# Editing a nanobody against a bacterial dehydrogenase domain

The surface this nanobody covers combines helices, a short strand and connecting loops, with acidic side chains lying beside hydrophobic patches and exposed backbone. It belongs to a D-isomer specific 2-hydroxyacid dehydrogenase catalytic domain-containing protein from Actinomycetota.

Target sequence: MSVVAYAPDLIDRSKLSAAAPELRFVNRPGDLAAAAVGAELVVVDLARPGVLEVLAEVTAVARVIGFGSHVDRATLEQADAAGCEAMPRSQFFRSLGELLSP

Starting nanobody: EVQLVESGGGLVQPGGSLRLSCAASRFTDSIKYMYWVRQAPGKGLEWVSEINVLFGFTKYPDSVKGRFTISRDNAKNTLYLQMNSLRPEDTAVYYCAAAKGKRRSPTDNYFDYRGQGTLVTVSS

Here is the predicted structure of the unmutated complex.
Amino acid sequence: MSVVAYAPDLIDRSKLSAAAPELRFVNRPGDLAAAAVGAELVVVDLARPGVLEVLAEVTAVARVIGFGSHVDRATLEQADAAGCEAMPRSQFFRSLGELLSP
Amino acid sequence: EVQLVESGGGLVQPGGSLRLSCAASRFTDSIKYMYWVRQAPGKGLEWVSEINVLFGFTKYPDSVKGRFTISRDNAKNTLYLQMNSLRPEDTAVYYCAAAKGKRRSPTDNYFDYRGQGTLVTVSS
């Protein structure tokens, strides 16, 4: 599965790489839409500045899963409205093998 | 697998109300979104409501916003669509549907499960 991710946290990146060794990271939210072309899945850290602003563009070309704080209902709702599959961080990392495997 | 069965369709006059029900054989944890969609005669499918299963966020197109309300009763494994201020253009077969995620493909993999539909006719 071709996966593109924006997740700057080093621990998060380690977990993502372990689950999807062929995953590509982008370093800026602004790079997501271009990198998403041809990707089967895009993964984003919703807590990071600039991510919400680009989601509509990215969801137009790829399936997007975003993880964020379960108490930050406004961020999760805004991501969902933009077409992103928003989920709590703990649920995302608990389900990582299922989400990143066909 | 999940089976969805719609009910509550019928003939109603313009301005009337109707509540559709969708009985699910079970809700699995993998279902993330549920929908009502409709198909008018000679037309394609039109999305008319969405509910996020986990958080309860709802979404409606402008054509039905303010008139239609999606809701769930988890205890009864039932999805509802309350339709108010019905118009002749709301005449369609209404389907409930469920999905494990959002898909942006041109394919119709937006729904993992769909019922067989219930007919709503709005006519004077």

Residues are numbered sequentially along each chain, not by an antibody scheme. Every structure and outcome here comes from a computational prediction, not an assay.

At the start, the binder's CDR2 lays F55 and F57 against the target helix carrying R73, L76, E77 and D80. The binder's Y33, E50, N52 and K102 gather around that aspartate, while its R104 reaches target T59.

## Trial 1: G101R

Carrying G101R, the nanobody is predicted to be a stronger binder than the starting design. The CDR3 glycine only grazes target R63 and E85, whereas the arginine rests against R63. Elsewhere, binder F55 gains contact with target M87, and binder Y33 loses its hydrogen bond to target D80.

Neighbouring positive charges look unfavorable, but arginines have broad, flat ends that can lie together, so the added packing may outweigh the repulsion. G101R is carried forward.

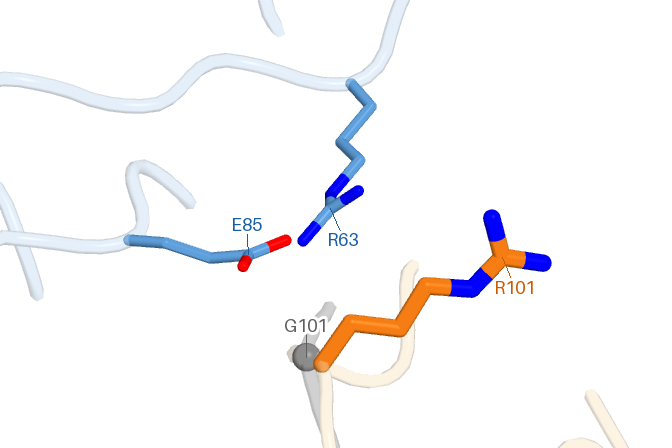
G101R beside target R63 and E85, with the old side chain in gray, the new one in orange and target residues in blue. In every panel, a dashed line is a polar contact in that particular model; the text follows the consensus of the predictions, so the two can differ.

## Trial 2: Y33H and R101Y

If the binder is given Y33H and R101Y, it is expected to bind far worse than the best design so far. Beforehand, Y33 in CDR1 lies against target E85, and R101 against target R63. Afterwards, the binder cannot be placed reliably, so there are no new contacts to read, and neither edit can be singled out. Both are dropped.

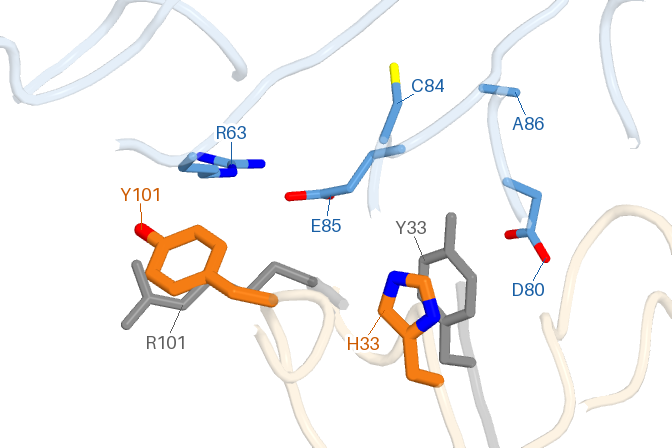
Y33H and R101Y with target R63, D80, C84, E85 and A86.

## Trial 3: K102S

The binder bearing K102S is predicted to engage the target far less tightly than the best design so far. This CDR3 lysine forms a salt bridge with target D80 and hydrogen bonds to its backbone. It also lies along target G83 and E85, and its own backbone bonds to E85.

The serine variant has no dependable modelled position. A short, neutral side chain presumably cannot replace the lysine's reach or charge, and K102 stays.

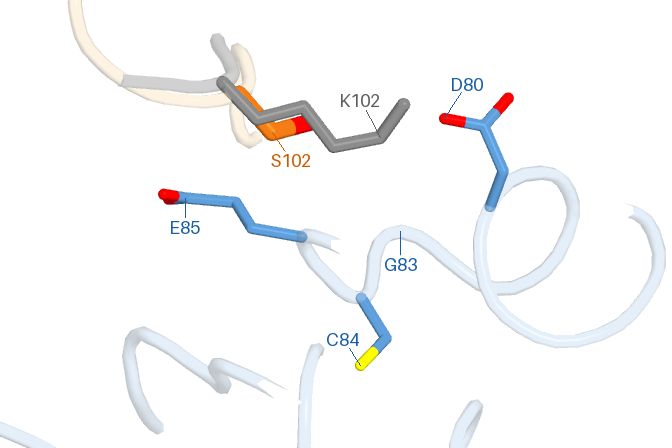
K102S with target D80, G83, C84 and E85.

## Trial 4: E50H

Judged against the best design so far, the E50H variant's predicted hold is far looser. Binder E50, in CDR2, sits close to target D80, so removing its negative charge might seem helpful. Yet the histidine variant yields no trustworthy complex.

The contacts do not explain this. One possibility is that the glutamate helps organize the binder's own side chains. E50 is retained.

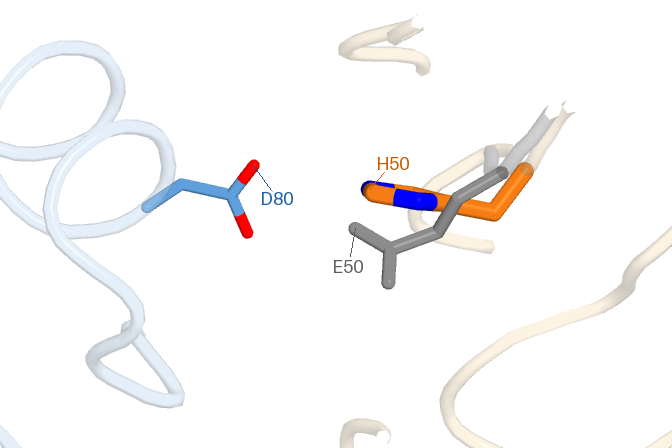
E50H beside target D80.

## Trial 5: K102H

The K102H edit compromises predicted affinity relative to the best design so far. Histidine preserves the contact with target G83 and E85, including the backbone hydrogen bond, but gives up the salt bridge and hydrogen bond to D80.

Binder K59 moves onto target D80 and binder F55 meets target A86, while binder R104 leaves target A62. The preserved contacts may explain why histidine costs less than serine, but lysine remains in place.

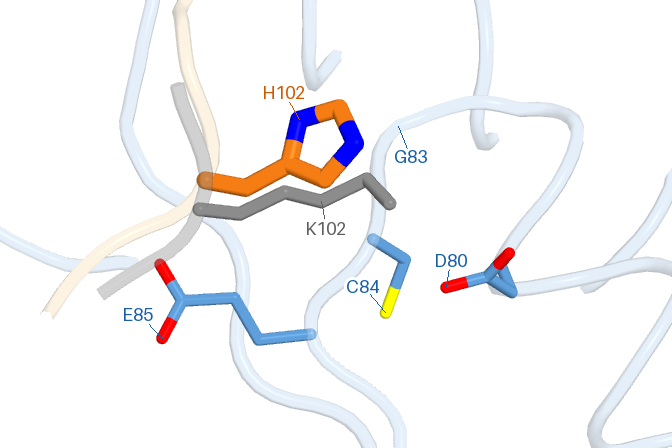
K102H with target D80, G83, C84 and E85.

## Trial 6: T107S

Carrying T107S, the nanobody is predicted to bind about as well as the best design so far. Neither threonine nor serine makes lasting contact with the target from this CDR3 position, so the lost methyl group seems to matter little. The edit is not kept.

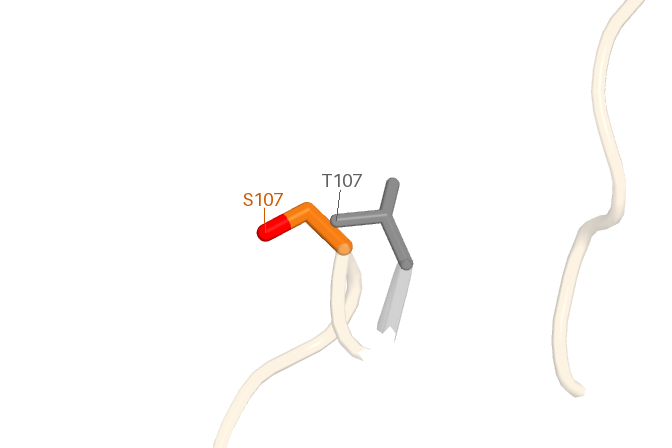
T107S, with no target residue near enough to be drawn.

## Trial 7: F57N

Given F57N, the binder is predicted to bind worse than the best design so far. The phenylalanine spreads across target R73, L76, E77 and D80, while asparagine offers only a hydrogen bond to D80. Nearby, binder Y33 switches from target E85 to D80, and binder F55 from target M87 to A86.

A small polar group appears to be poor compensation for a ring covering the helix face. F57 stays.

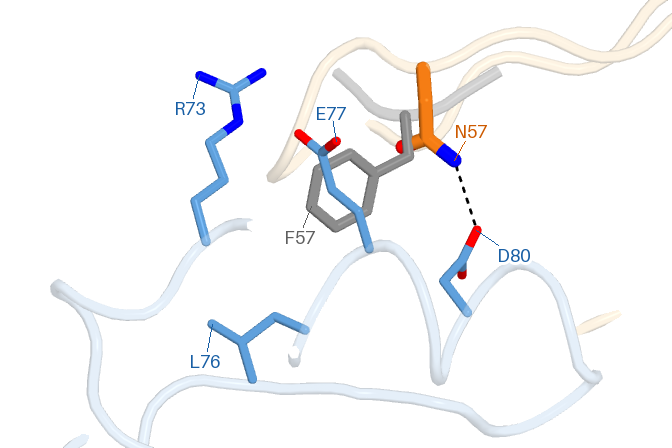
F57N with target R73, L76, E77 and D80.

## Trial 8: F57K

The binder bearing F57K is expected to engage the target far less tightly than the best design so far. Lysine could in principle pair with target E77 or D80, both touched by the original ring, but no convincing bound arrangement emerges. Together with F57N, this suggests that the position needs broad hydrophobic coverage despite its acidic neighbours. The edit is discarded.

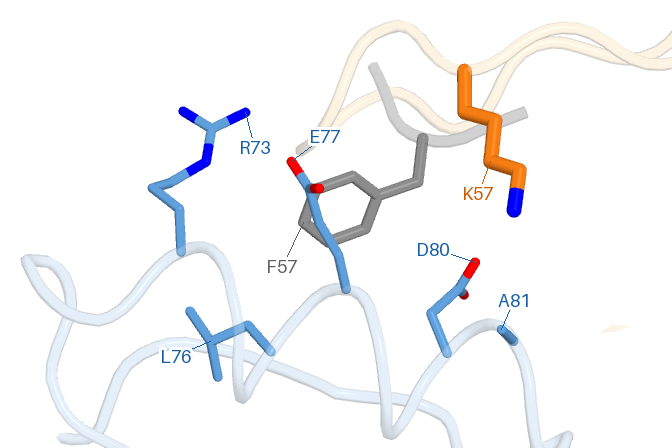
F57K with target R73, L76, E77, D80 and A81.

## Trial 9: K59L and K102N

With K59L and K102N, the modelled hold is far looser than that of the best design so far. Binder K59 only brushes target A81, and leucine finds no stable partner. Asparagine at 102 loses the lysine's bonds to target D80 and E85 and just skims G83 and E85.

Binder Y33 and R104 trade packing for hydrogen bonds around target D80 and A81. Earlier trials make the loss of K102 a plausible cause, though this pair does not isolate it. Neither edit is kept.

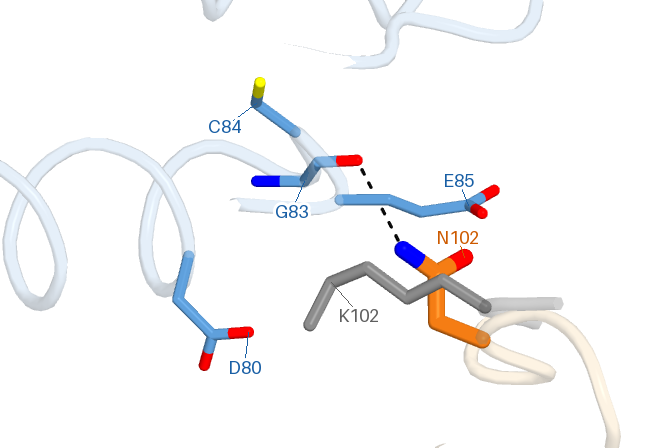
K102N with target D80, G83, C84 and E85.

## Trial 10: Y33F and F55Y

Together, Y33F and F55Y lower computed affinity compared with the best design so far. Without its hydroxyl, binder residue 33 still leans on target E85. With an added hydroxyl, residue 55 keeps its backbone hydrogen bond to target R73 and its contact with L76 and P88, but loses M87.

Tyrosine may fit that hydrophobic patch less well, or the Y33 hydroxyl may matter in a way the contacts miss. Both edits are dropped.

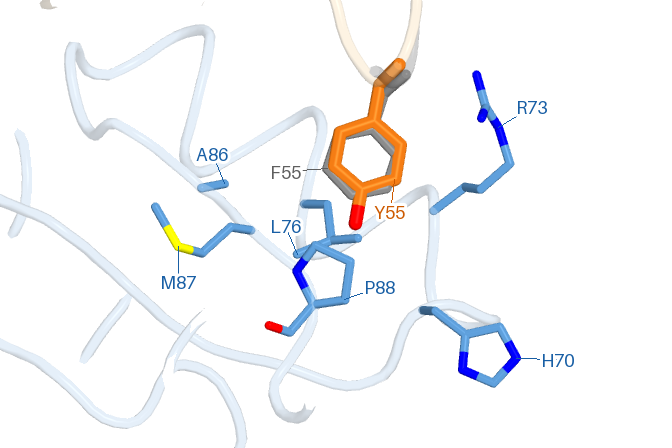
F55Y with target H70, R73, L76, A86, M87 and P88.

## Trial 11: K102H and R104N

Carrying K102H and R104N, the nanobody is expected to be a weaker binder than the best design so far. Histidine again loses the bonds to target D80. In CDR3, R104 hydrogen bonds to the backbone of target T59 and lies over A62 and R63, whereas the shorter asparagine hardly reaches T59 and R63.

K102H is a setback by itself, so we learn only that R104N does not rescue it. Neither is carried forward.

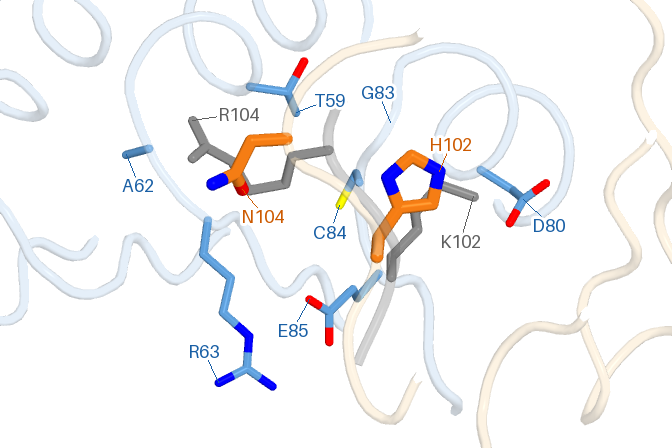
K102H and R104N with target T59, A62, R63, D80, G83, C84 and E85.

## Trial 12: F55L and S105N

If the binder is given F55L and S105N, it is predicted to bind better than the best design so far. Leucine keeps the backbone hydrogen bond to target R73 and the packing against L76 and P88, exchanging M87 for A86. Binder Y33 regains its hydrogen bond to target D80, and binder L54 reaches target Q91.

A branched side chain may settle into this patch more comfortably than a ring. Binder position 105 has no persistent target contact before or after, but it could influence the shape of CDR3, so the credit belongs to the pair. Both edits join G101R.

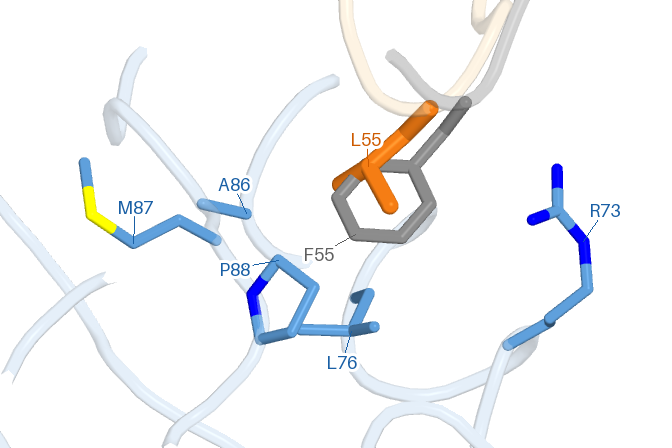
F55L with target R73, L76, A86, M87 and P88.

## Trial 13: Y33K and R104G

The binder bearing Y33K and R104G is predicted to engage the target far less tightly than the best design so far. Lysine at 33 swaps the tyrosine's contacts with target D80 and E85 for a salt bridge to D80. Glycine at 104 gives up the arginine's grip on target T59, A62 and R63, leaving a faint touch on T59.

Meanwhile, binder K102 loses its own salt bridge to target D80 and its backbone bond to E85. The lysines may be competing for the aspartate, and glycine may loosen the loop. Both edits are discarded.

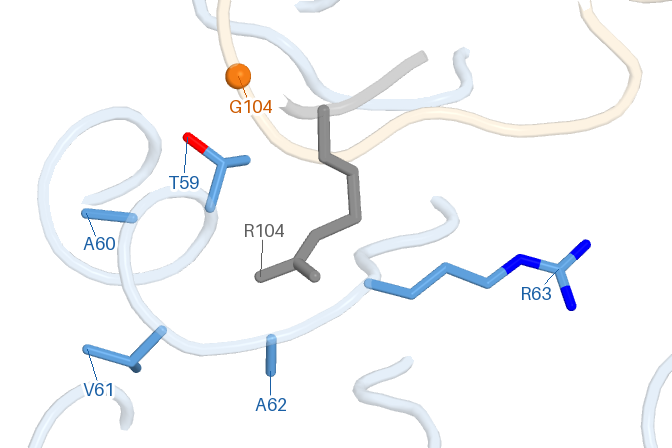
R104G with target T59, A60, V61, A62 and R63.

## Trial 14: K32R

Judged against the best design so far, the K32R variant's predicted hold is firmer. The CDR1 lysine scarcely meets target Q91, whereas arginine forms a salt bridge with target E98. Its slightly longer reach and wider charged tip probably make that pairing possible. Binder Y33 loses its hydrogen bond to target D80 again, suggesting that this bond is dispensable. K32R is carried forward.

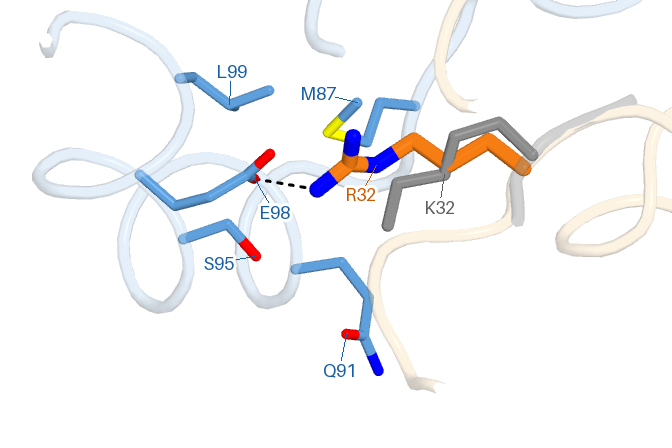
K32R with target M87, Q91, S95, E98 and L99.

## Trial 15: E50M and R104Y

The E50M and R104Y edits severely compromise predicted affinity relative to the best design so far. Methionine removes the negative charge beside target D80 but makes little contact there. Tyrosine keeps none of the arginine's contacts with target T59, A62 and R63. Binder K102 also shifts from target G83 to the backbone of C84.

Either edit could be responsible, but once again a variant without E50 fares badly. Neither is kept.

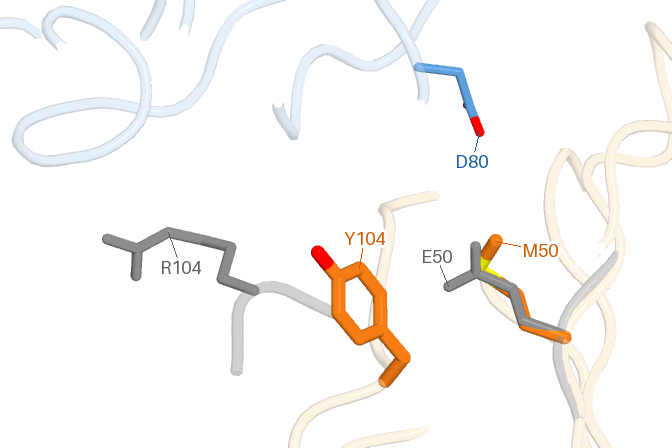
E50M and R104Y with target D80, the old binder laid onto the new pose.

## Trial 16: R104A

Carrying R104A, the nanobody is predicted to be a weaker binder than the best design so far. Alanine loses the hydrogen bond to the backbone of target T59 and the packing along A62 and R63. Because this edit comes alone, it supports the inference that the long arginine side chain contributes in its own right. R104 stays.

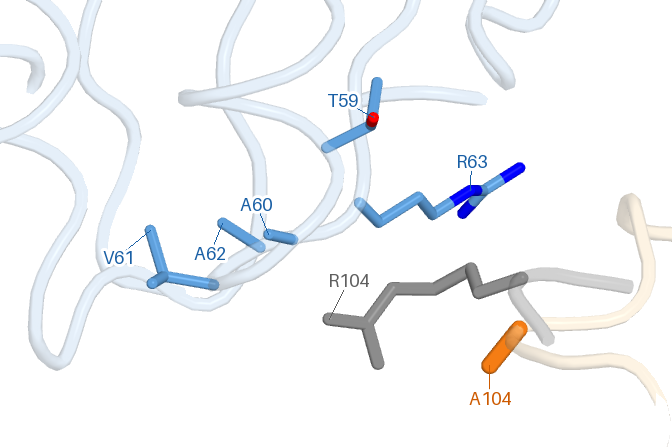
R104A with target T59, A60, V61, A62 and R63.

## What this target wants from a binder

The best design overall comes from trial 14 and carries K32R, F55L, G101R and S105N. It is predicted to bind far better than the starting nanobody, with a confidently modelled interface.

Final sequence: EVQLVESGGGLVQPGGSLRLSCAASRFTDSIRYMYWVRQAPGKGLEWVSEINVLLGFTKYPDSVKGRFTISRDNAKNTLYLQMNSLRPEDTAVYYCAAAKRKRRNPTDNYFDYRGQGTLVTVSS

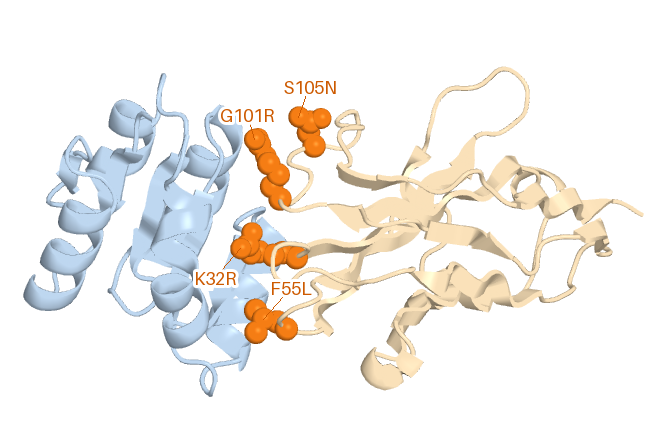
The whole final complex, with the target in pale blue, the binder in pale orange and side chains that differ from the start as orange spheres.

The predictions favor long, positive side chains at specific binder positions: lysine at 102 for target D80 and the stretch through E85, arginine at 32 for target E98, and arginine at 104 for the backbone of target T59. Arginine at 101 also helps, apparently by packing against target R63.

In CDR2, they favor hydrophobic coverage, with phenylalanine at 57 across the target helix. Leucine at 55, tested only alongside S105N, fits against target L76, A86 and P88. The favored design also keeps Y33 against target E85.

The predictions disfavor shortening binder K102 or R104, putting polar or charged residues at 57, and replacing E50 merely because it sits near another acid. A new hydrogen bond or salt bridge appears most useful when it extends the interface and leaves the central contacts intact.